# Side-chain chemistry at a nanobody interface with a Fido domain

The site considered here poses a problem of mixed chemistry. Its helices display leucine, methionine and tyrosine beside acidic and basic side chains, so a binder must cover nonpolar surface while accommodating charges that are costly to strip of water. The target is a Fido domain-containing protein from Methanothrix thermoacetophila, possibly one domain of it, and the binder is a 119-residue nanobody. All structures and changes in binding are computed, and none is measured.

Target sequence: MTRYKITAEMIIEIHDLLGPDLEIQGIRDKGTLDYLVERINKERDVFKRAAWALYLADQHPFWDGQKRTAFYLADMILRADGSTYMKSKIRSYRC

Starting nanobody: QVQLAETGGGLVQPGGARTLSCAASESDTPIAVMGWYRQAPGKPRELVAEILYRGNTVYGDSLKGRFTISRDNAANTVNLQMNNLAPEDTALYYCNAKLFLKDGDEEYWGQGTQVTVSS

Modelled complex:
């Protein structure tokens, strides 16, 4: 099974694109962000990878905007995995 | 609202190549994510590729590096280069655009363009 690899740069871009209205922009803790990237990329199970992505919301690698970033990233991980895309309705969560 | 117009579909032989293009109408908010999905008859729609505004990409796992997505932010277009096409790539291909707004995300779809791979 081929895993899609995540980069810190991608997560930062997702956060920046979500963030024109954030009170405080930017990275609070790059080390935490890099750690989360490594944990996601080492995990073989797609649902566990998505769970690590959601954990970003709790770990606050950014000053603000963690929750939207975490949910988009988790959804993206699931959408890229063809065997689990049947759960694509996660993208409607923010309604 | 964003309107999406796909071009480039058609009949192609196995092993062939094709480029899909999608033009998005102008919007007040930059389009954060543009991408392609596909749907074969009787199957769920699946992600082919998406590309973020700065060029970070996501590809569906089944594509094995045969497809390349790119975007031109000045032209509001996204392209999908498909190489080494096989019958399993036969599908209706949809352009997708996502805008990230403060009170929620918006998502737009094109009408789709058919790609048919047959010998």
């Amino acid at each position: 099974m081929t895993r899609y690899k995540i980069t810190a740069e991608m997560i930062i871009e997702i956060h920046d694109l979500l963030g024109p209205d954030l009170e405080i922009q930017g990275i609070r803790d790059k080390g935490t962000l890099d750690y989360l990237v490594e944990r996601i990329n080492k995990e073989r199970d797609v649902f566990k990878r998505a769970a690590w992505a959601l954990y970003l919301a709790d770990q606050h690698p950014f000053w603000d905007g963690q929750k939207r970033t975490a949910f988009y990233l988790a959804d993206m991980i699931l959408r890229a995995d063809g065997s689990t895309y049947m759960k694509s309705k996660i993208r409607s969560y923010r309604c | 609202q964003v309107q999406l117009a796909e071009t480039g579909g058609g009949l192609v032989q196995p092993g062939g190549a094709r480029t899909l293009s999608c033009a998005a109408s102008e919007s007040d908010t930059p389009i954060a994510v543009m991408g392609w999905y596909r749907q074969a008859p009787g199957k769920p729609r699946e992600l082919v590729a998406e590309i973020l505004y700065r060029g970070n990409t996501v590809y569906g796992d089944s594509l094995k590096g045969r497809f390349t997505i790119s975007r031109d932010n000045a032209a509001n277009t996204v392209n999908l280069q498909m190489n080494n096409l096989a019958p399993e790539d036969t599908a209706l291909y949809y352009c997708n655009a996502k805008l990230f707004l403060k009170d929620g995300d918006e998502e737009y779809w094109g009408q789709g363009t058919q790609v048919t791979v047959s010998s």

Residues are numbered sequentially along each chain, without an antibody numbering scheme. Every edit is to the nanobody, and each design is compared with its parent, the best sequence up to that point.

## Design 1

The edits p.Tyr53Gly/p.Gly104Lys alter a CDR2 tyrosine whose backbone hydrogen-bonds to target Glu13 and a CDR3 glycine that grazes target Arg68. Predicted binding is essentially unchanged, and the parent stays. Gly53 keeps the bond, which needs no side chain, and Lys104 remains peripheral.

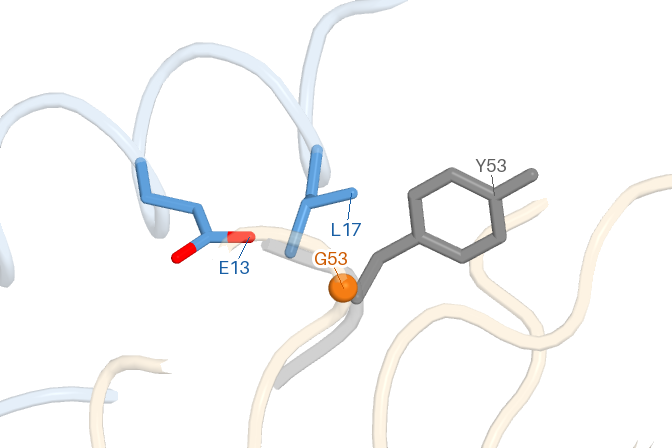
The edit p.Tyr53Gly near target Glu13 and Leu17, with the old side chain gray, the new one orange and target residues blue. In every panel, a dashed line is a polar contact in that particular model; the text follows the consensus of the predictions, so the two can differ.

## Design 2

In p.Leu101Ser/p.Glu107Phe, both in CDR3, the leucine's backbone bonds to target Arg68 and the glutamate brushes target Arg91. Predicted binding is stronger, making this the parent. Neither new residue holds a steady contact, and nanobody Leu52 loses its packing on target Ile14, so the contacts leave the gain unexplained.

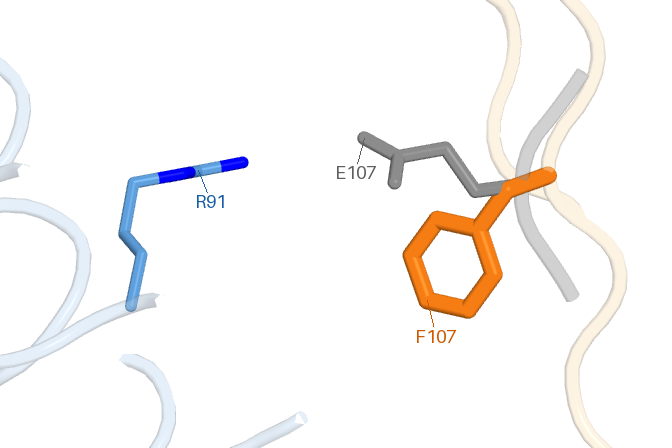
The edit p.Glu107Phe beside target Arg91.

## Design 3

Next, p.Tyr53Lys/p.Arg54Lys replaces two residues with backbone bonds to target Glu13; the arginine also packs on target Glu13 and Asp16 and forms a salt bridge with the latter. The score is about level, so the parent remains. Both backbone bonds survive, and the salt bridge goes. New packing, of Lys53 on target Leu17 and nanobody Leu52 on target Ile14, may compensate.

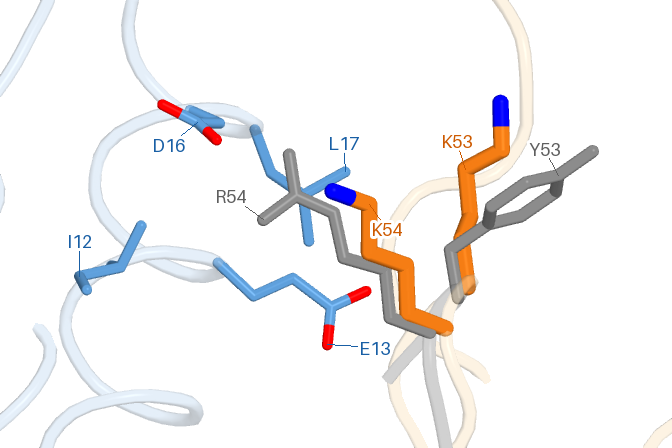
The edits p.Tyr53Lys/p.Arg54Lys with target Ile12, Glu13, Asp16 and Leu17.

## Design 4

The CDR2 pair p.Gly55Asn/p.Val58Arg changes a glycine at the edge of target Glu13 and a valine resting on target Met10 and Met76. Predicted binding is far weaker, and the edits are dropped. No reliable pose emerges. A long, charged arginine plausibly fits badly between methionines, although the loop may also need its glycine.

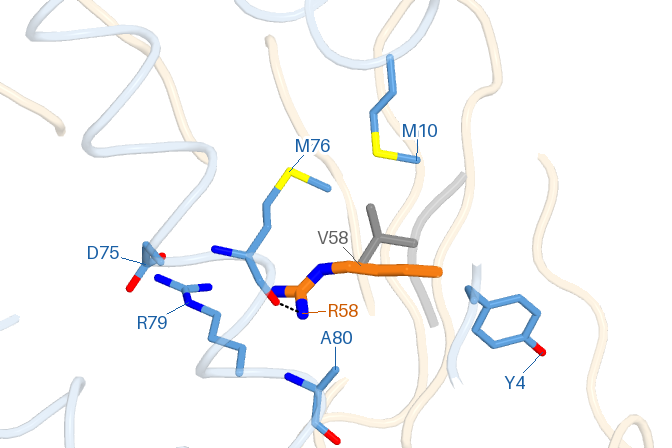
The edit p.Val58Arg among target Tyr4, Met10, Met76, Arg79 and Ala80.

## Design 5

With p.Asn56Gly/p.Tyr59Val, CDR2 gives up an asparagine that packs on target Met10 and hydrogen-bonds to target Glu13, and a tyrosine lightly touching target Tyr4 and Ala80. This design is inferior by the score and is set aside. Gly56 bonds to the glutamate through its backbone but no longer covers the methionine, a likely cost. Val59 stays marginal.

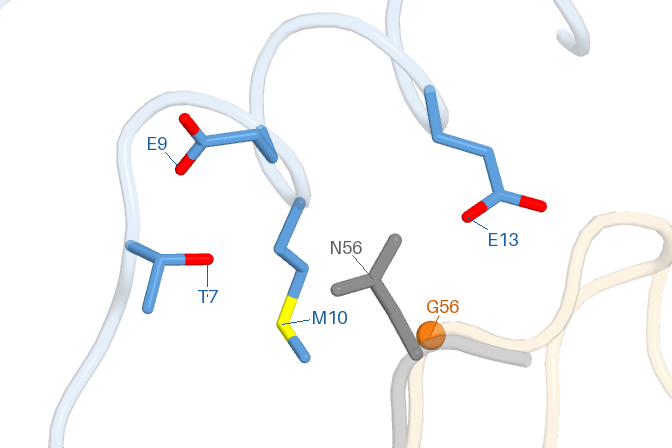
The edit p.Asn56Gly near target Thr7, Glu9, Met10 and Glu13.

## Design 6

The edits p.Val33Tyr/p.Arg54Asn affect a CDR1 valine just reaching target Tyr72 and the arginine paired with target Asp16. Predicted binding weakens sharply, and the parent stands. The complex cannot be modelled confidently. Crowding by Tyr33 and loss of the positive charge at 54 are both possible causes.

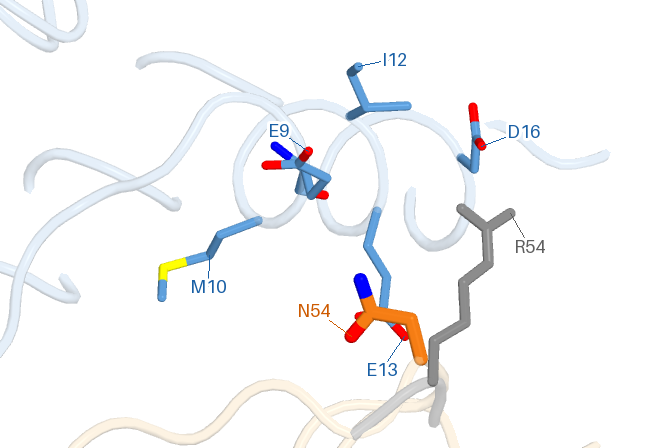
The edit p.Arg54Asn laid onto the parent's pose, with target Glu9, Met10, Ile12, Glu13 and Asp16.

## Design 7

In p.Leu52Ile/p.Gly55Val, the leucine lies against target Glu13 and Leu17, and the glycine skims that glutamate. The result is far inferior by the score and is discarded. Again there is no dependable pose. Both new side chains branch next to the backbone, which may strain CDR2, and both designs replacing Gly55 have now lost their pose.

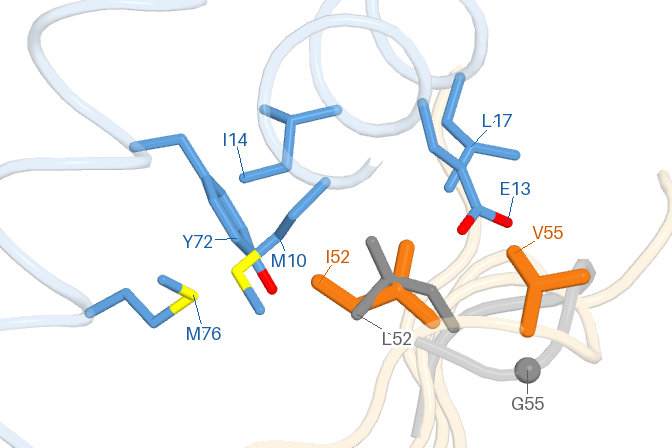
The edits p.Leu52Ile/p.Gly55Val laid onto the parent's pose, with target Met10, Glu13, Ile14, Leu17, Tyr72 and Met76.

## Design 8

Three edits come together in p.Thr57Ser/p.Tyr59Val/p.Lys102Arg. The threonine grazes target Met10, the tyrosine grazes target Tyr4 and Ala80, and the lysine packs on target Asp21. Predicted binding strengthens, and all three are carried forward.

Ser57 makes a backbone bond to target Tyr4, while Val59 and Arg102 keep their predecessors' contacts. Nanobody Val58 leaves target Met10, but framework Asp61 and Lys64 gain contacts with target Arg3, and Lys64 also packs on target Tyr4. Closer seating against the target's N-terminal segment may explain the gain. The tolerance of Val59 here also points toward Gly56 as the liability in design 5.

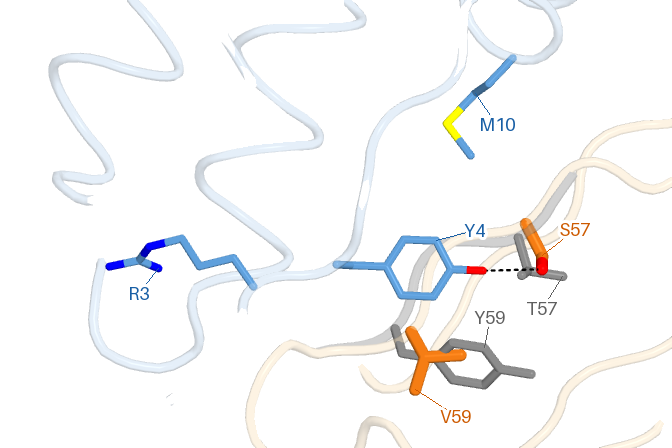
The edits p.Thr57Ser/p.Tyr59Val beside target Arg3, Tyr4 and Met10.

## Design 9

The pair p.Tyr53His/p.Asn56Arg replaces two hydrogen-bonding partners of target Glu13, the asparagine also covering target Met10. Predicted binding is much weaker, so neither is kept. Arg56 forms a salt bridge with that glutamate and packs on target Glu9 and Met10, but His53 lacks the backbone bond. Nanobody Arg54 loses packing on target Asp16, and framework bonds to target Arg3 disappear. The new ion pair seems to come at the expense of the surrounding fit.

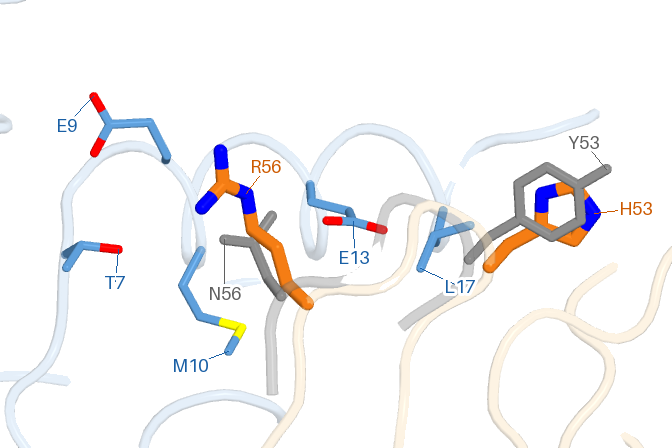
The edits p.Tyr53His/p.Asn56Arg with target Thr7, Glu9, Met10, Glu13 and Leu17.

## Design 10

The edits p.Leu52Asn/p.Phe107Tyr concern the leucine on target Glu13 and Leu17 and a phenylalanine that now packs on target Ile90. By the score this design is greatly inferior, and it is abandoned. The nanobody adopts a different pose, with Asn52 bonding to the backbone of target Asp16 and Leu17 and Tyr107 making no lasting contact. Adding polarity at two nonpolar contacts probably undermines the original arrangement.

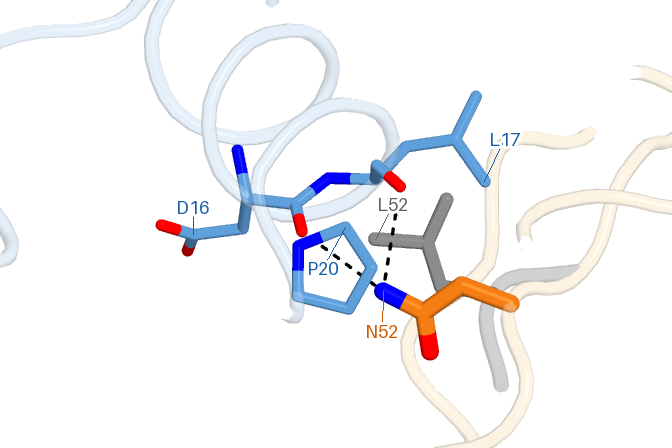
The edit p.Leu52Asn, with the parent laid onto the new pose, near target Asp16, Leu17 and Pro20.

## Design 11

In p.Ala32Val/p.Tyr53Arg/p.Phe100Ile, the alanine touches target Leu17, the tyrosine bonds to target Glu13, and the phenylalanine spans target Leu17, Leu18 and Tyr72. A large drop in predicted binding leaves the parent in place. Val32 and Arg53 preserve the old contacts, but Ile100 reaches only target Leu18. Hydrogen bonds from nanobody Ser57 to target Tyr4 and nanobody Lys98 to target Tyr72 also vanish. Losing the broad aromatic ring is the likeliest cause, though it is not isolated.

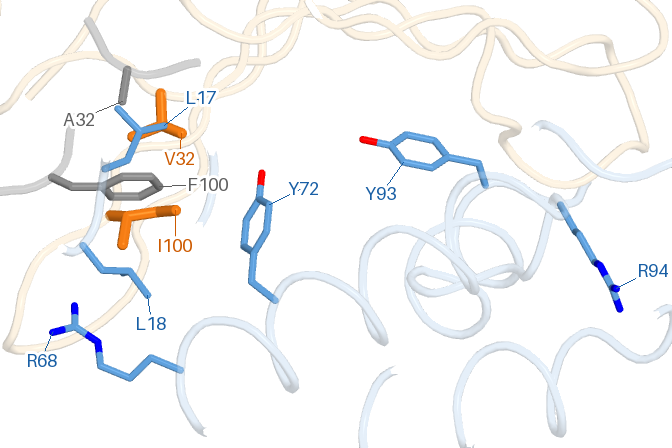
The edits p.Ala32Val/p.Phe100Ile with target Leu17, Leu18, Arg68, Tyr72, Tyr93 and Arg94.

## Design 12

The edits p.Ser57Thr/p.Ser101Gly replace serines whose backbones bond to target Tyr4 and Arg94, respectively. Predicted binding is weaker, and both serines stay. Thr57 retains its bond, whereas Gly101 loses contact, perhaps through added flexibility. Nanobody Val58 regains target Met10 as Lys64 leaves target Tyr4, partly reversing the changes of design 8.

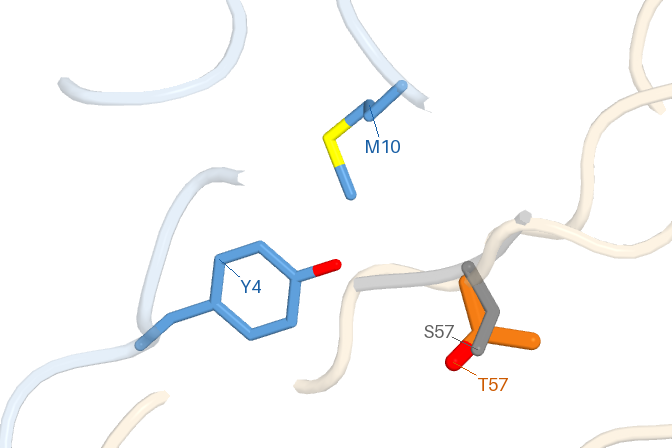
The edit p.Ser57Thr beside target Tyr4 and Met10.

## Design 13

With p.Val58Ile/p.Ser101Leu, the residues changed are a valine packed on target Tyr4 and Met76 and the serine bonded to target Arg94. The score scarcely moves, and the parent is retained. Ile58 additionally reaches target Ala80, while Leu101 has no stable contact, so a gain and a loss may cancel.

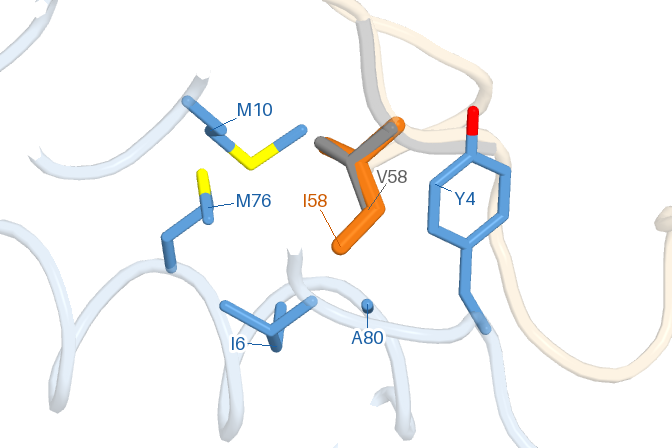
The edit p.Val58Ile among target Tyr4, Ile6, Met10, Met76 and Ala80.

## Design 14

The set p.Glu50Arg/p.Leu52Tyr/p.Phe100Tyr alters a glutamate that hydrogen-bonds to target Tyr72 and pairs with target Arg79, plus the leucine and phenylalanine flanking target Leu17. Predicted binding is far weaker, and the set is rejected. No credible pose is found. Arg50 would confront the target arginine with a like charge, and the tyrosines may crowd the nonpolar patch.

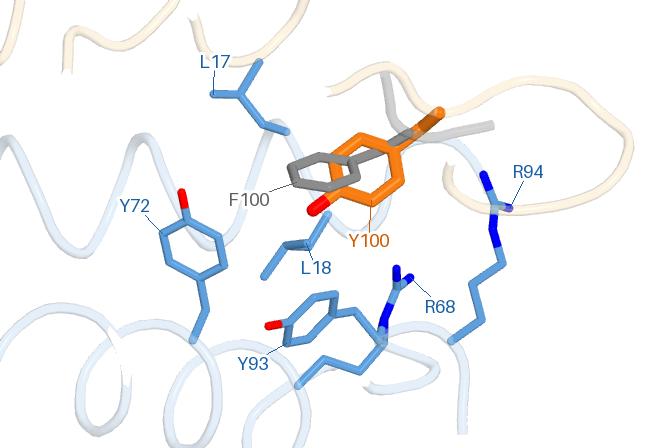
The edit p.Phe100Tyr laid onto the parent's pose, with target Leu17, Leu18, Arg68, Tyr72, Tyr93 and Arg94.

## Design 15

In p.Tyr53Arg/p.Arg54Ser, both original residues have backbone bonds to target Glu13, and the arginine pairs with target Asp16. The design is inferior by the score and goes no further. The backbone bonds persist, Arg53 packs on target Leu17, and Ser54 adds a bond to the glutamate. However, the salt bridge is lost, as is the bond from nanobody Asp61 to target Tyr4. Since Lys54 is tolerated without that bridge, length or positive charge may matter more than the specific pairing.

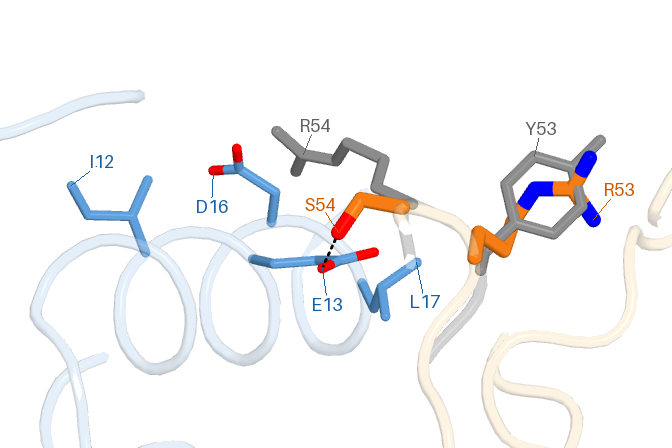
The edits p.Tyr53Arg/p.Arg54Ser with target Ile12, Glu13, Asp16 and Leu17.

## Design 16

The edits p.Asp103Glu/p.Gly104Thr change two CDR3 residues that only brush target Arg94. Predicted binding is comparable, and the parent continues. Neither replacement makes a steady contact. Nanobody Lys64 loses target Arg3 and Tyr4, and nanobody Lys98 loses target Tyr72, suggesting that these contacts are dispensable.

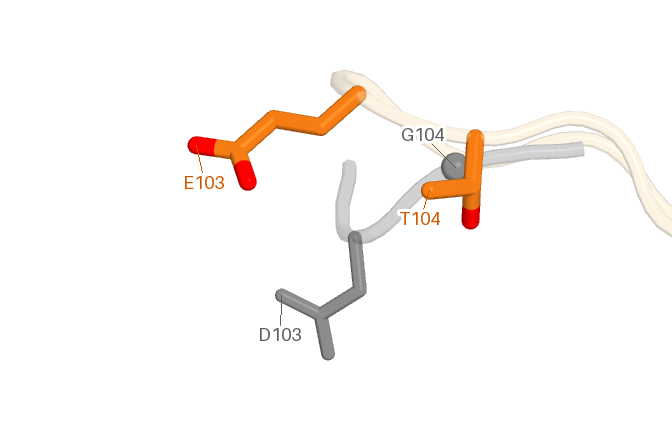
The edits p.Asp103Glu/p.Gly104Thr, with the parent laid onto the new pose and no target residue close enough to draw.

## Design 17

The pair p.Glu50Tyr/p.Lys98Glu replaces two residues hydrogen-bonded to target Tyr72; the glutamate attracts target Arg79, while the lysine sits near it with a like charge. The outcome is far inferior by the score, and the edits are not retained. Glu98 takes over the salt bridge, and Tyr50 packs on target Met10 and Met76. Although CDR3 gains other bonds, nanobody Ser57 and Asp61 lose theirs to target Tyr4, and Asp61 also to target Ala80. The bulky tyrosine may pry that edge away.

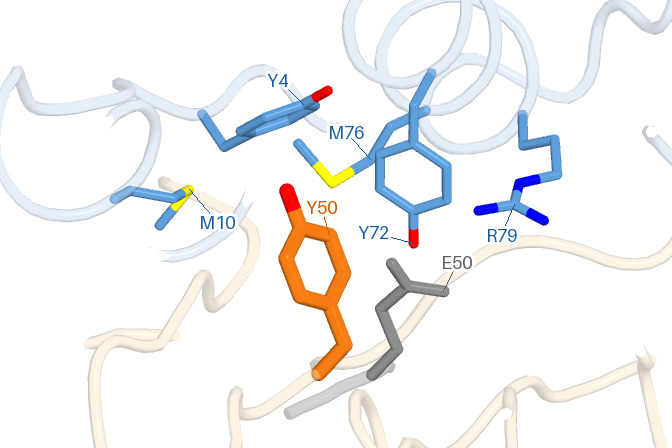
The edit p.Glu50Tyr among target Tyr4, Met10, Tyr72, Met76 and Arg79.

## Design 18

In p.Ser101Arg/p.Asp105Gly, the serine bonds to target Arg94 and the aspartate forms a salt bridge with target Arg68. Predicted binding falls steeply, so the parent holds. The pose shifts, with Arg101 barely meeting target Asp21 and Arg68 and Gly105 out of steady contact. Even the bridge from nanobody Glu50 to target Arg79 breaks. Removing an acid and adding a base probably suits this arginine-rich surface poorly.

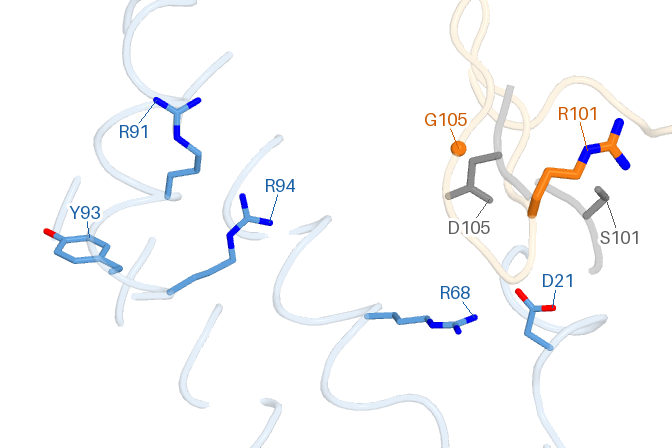
The edits p.Ser101Arg/p.Asp105Gly near target Asp21, Arg68, Arg91, Tyr93 and Arg94.

## Design 19

The edits p.Val58Ile/p.Gly104Ser revisit the valine on target Tyr4 and Met76 and the glycine skirting target Arg94. This design is superior by the score and becomes the parent. Ile58 again extends to target Ala80, now with Ser101 intact. Ser104 remains marginal, but neighboring Asp105 gains bonds to target Ser92 and Tyr93, and nanobody Arg54 pairs with target Glu23. Nanobody Lys98 and Arg102 each lose a contact. Fuller packing and a better-placed CDR3 may both contribute.

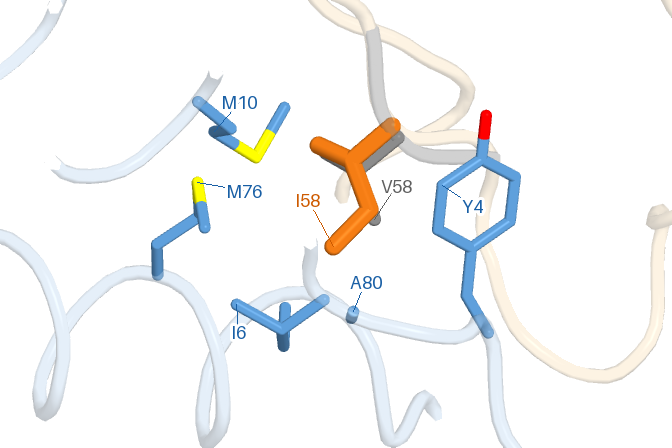
The edit p.Val58Ile with target Tyr4, Ile6, Met10, Met76 and Ala80.

## The resulting nanobody

Design 19 is the best overall, with a confidently modelled interface and much stronger predicted binding than the start. It carries p.Thr57Ser/p.Val58Ile/p.Tyr59Val/p.Leu101Ser/p.Lys102Arg/p.Gly104Ser/p.Glu107Phe.

Final sequence: QVQLAETGGGLVQPGGARTLSCAASESDTPIAVMGWYRQAPGKPRELVAEILYRGNSIVGDSLKGRFTISRDNAANTVNLQMNNLAPEDTALYYCNAKLFSRDSDEFYWGQGTQVTVSS

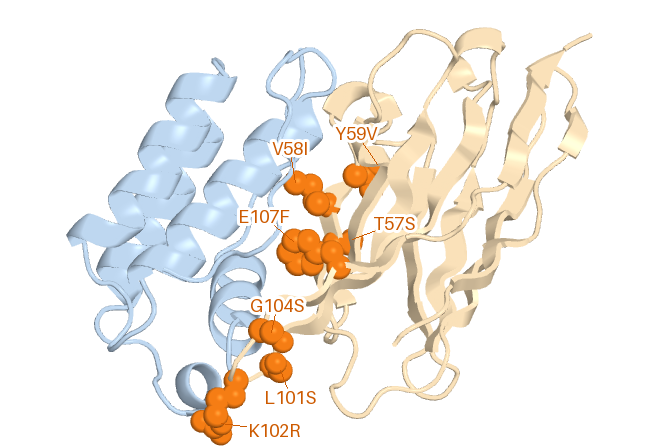
The final complex, with the target pale blue, the nanobody pale orange and side chains differing from the start as orange spheres.

## What the target asks of a binder

Because every design combines edits, individual preferences remain inferences. The predictions favor nonpolar cover at three places: nanobody Leu52 and Phe100 around target Leu17, Ile58 on target Tyr4, Met76 and Ala80, and Phe107 on target Ile90, Arg91 and Tyr93. They also favor complementary charges, with acids at nanobody positions 50 and 105 facing target Arg79 and Arg68, and a long basic residue at 54 near target Asp16.

Target Glu13 is held by the CDR2 backbone and nanobody Asn56, while serines at nanobody positions 57 and 101 accompany backbone bonds to target Tyr4 and Arg94. Positions 53 and 104 accept more variety. The predictions disfavor replacing Gly55, altering Leu52 or Phe100, putting arginine at 56 or 58, and removing either acid, and they give no assurance that a new salt bridge repays disturbing the contacts around it.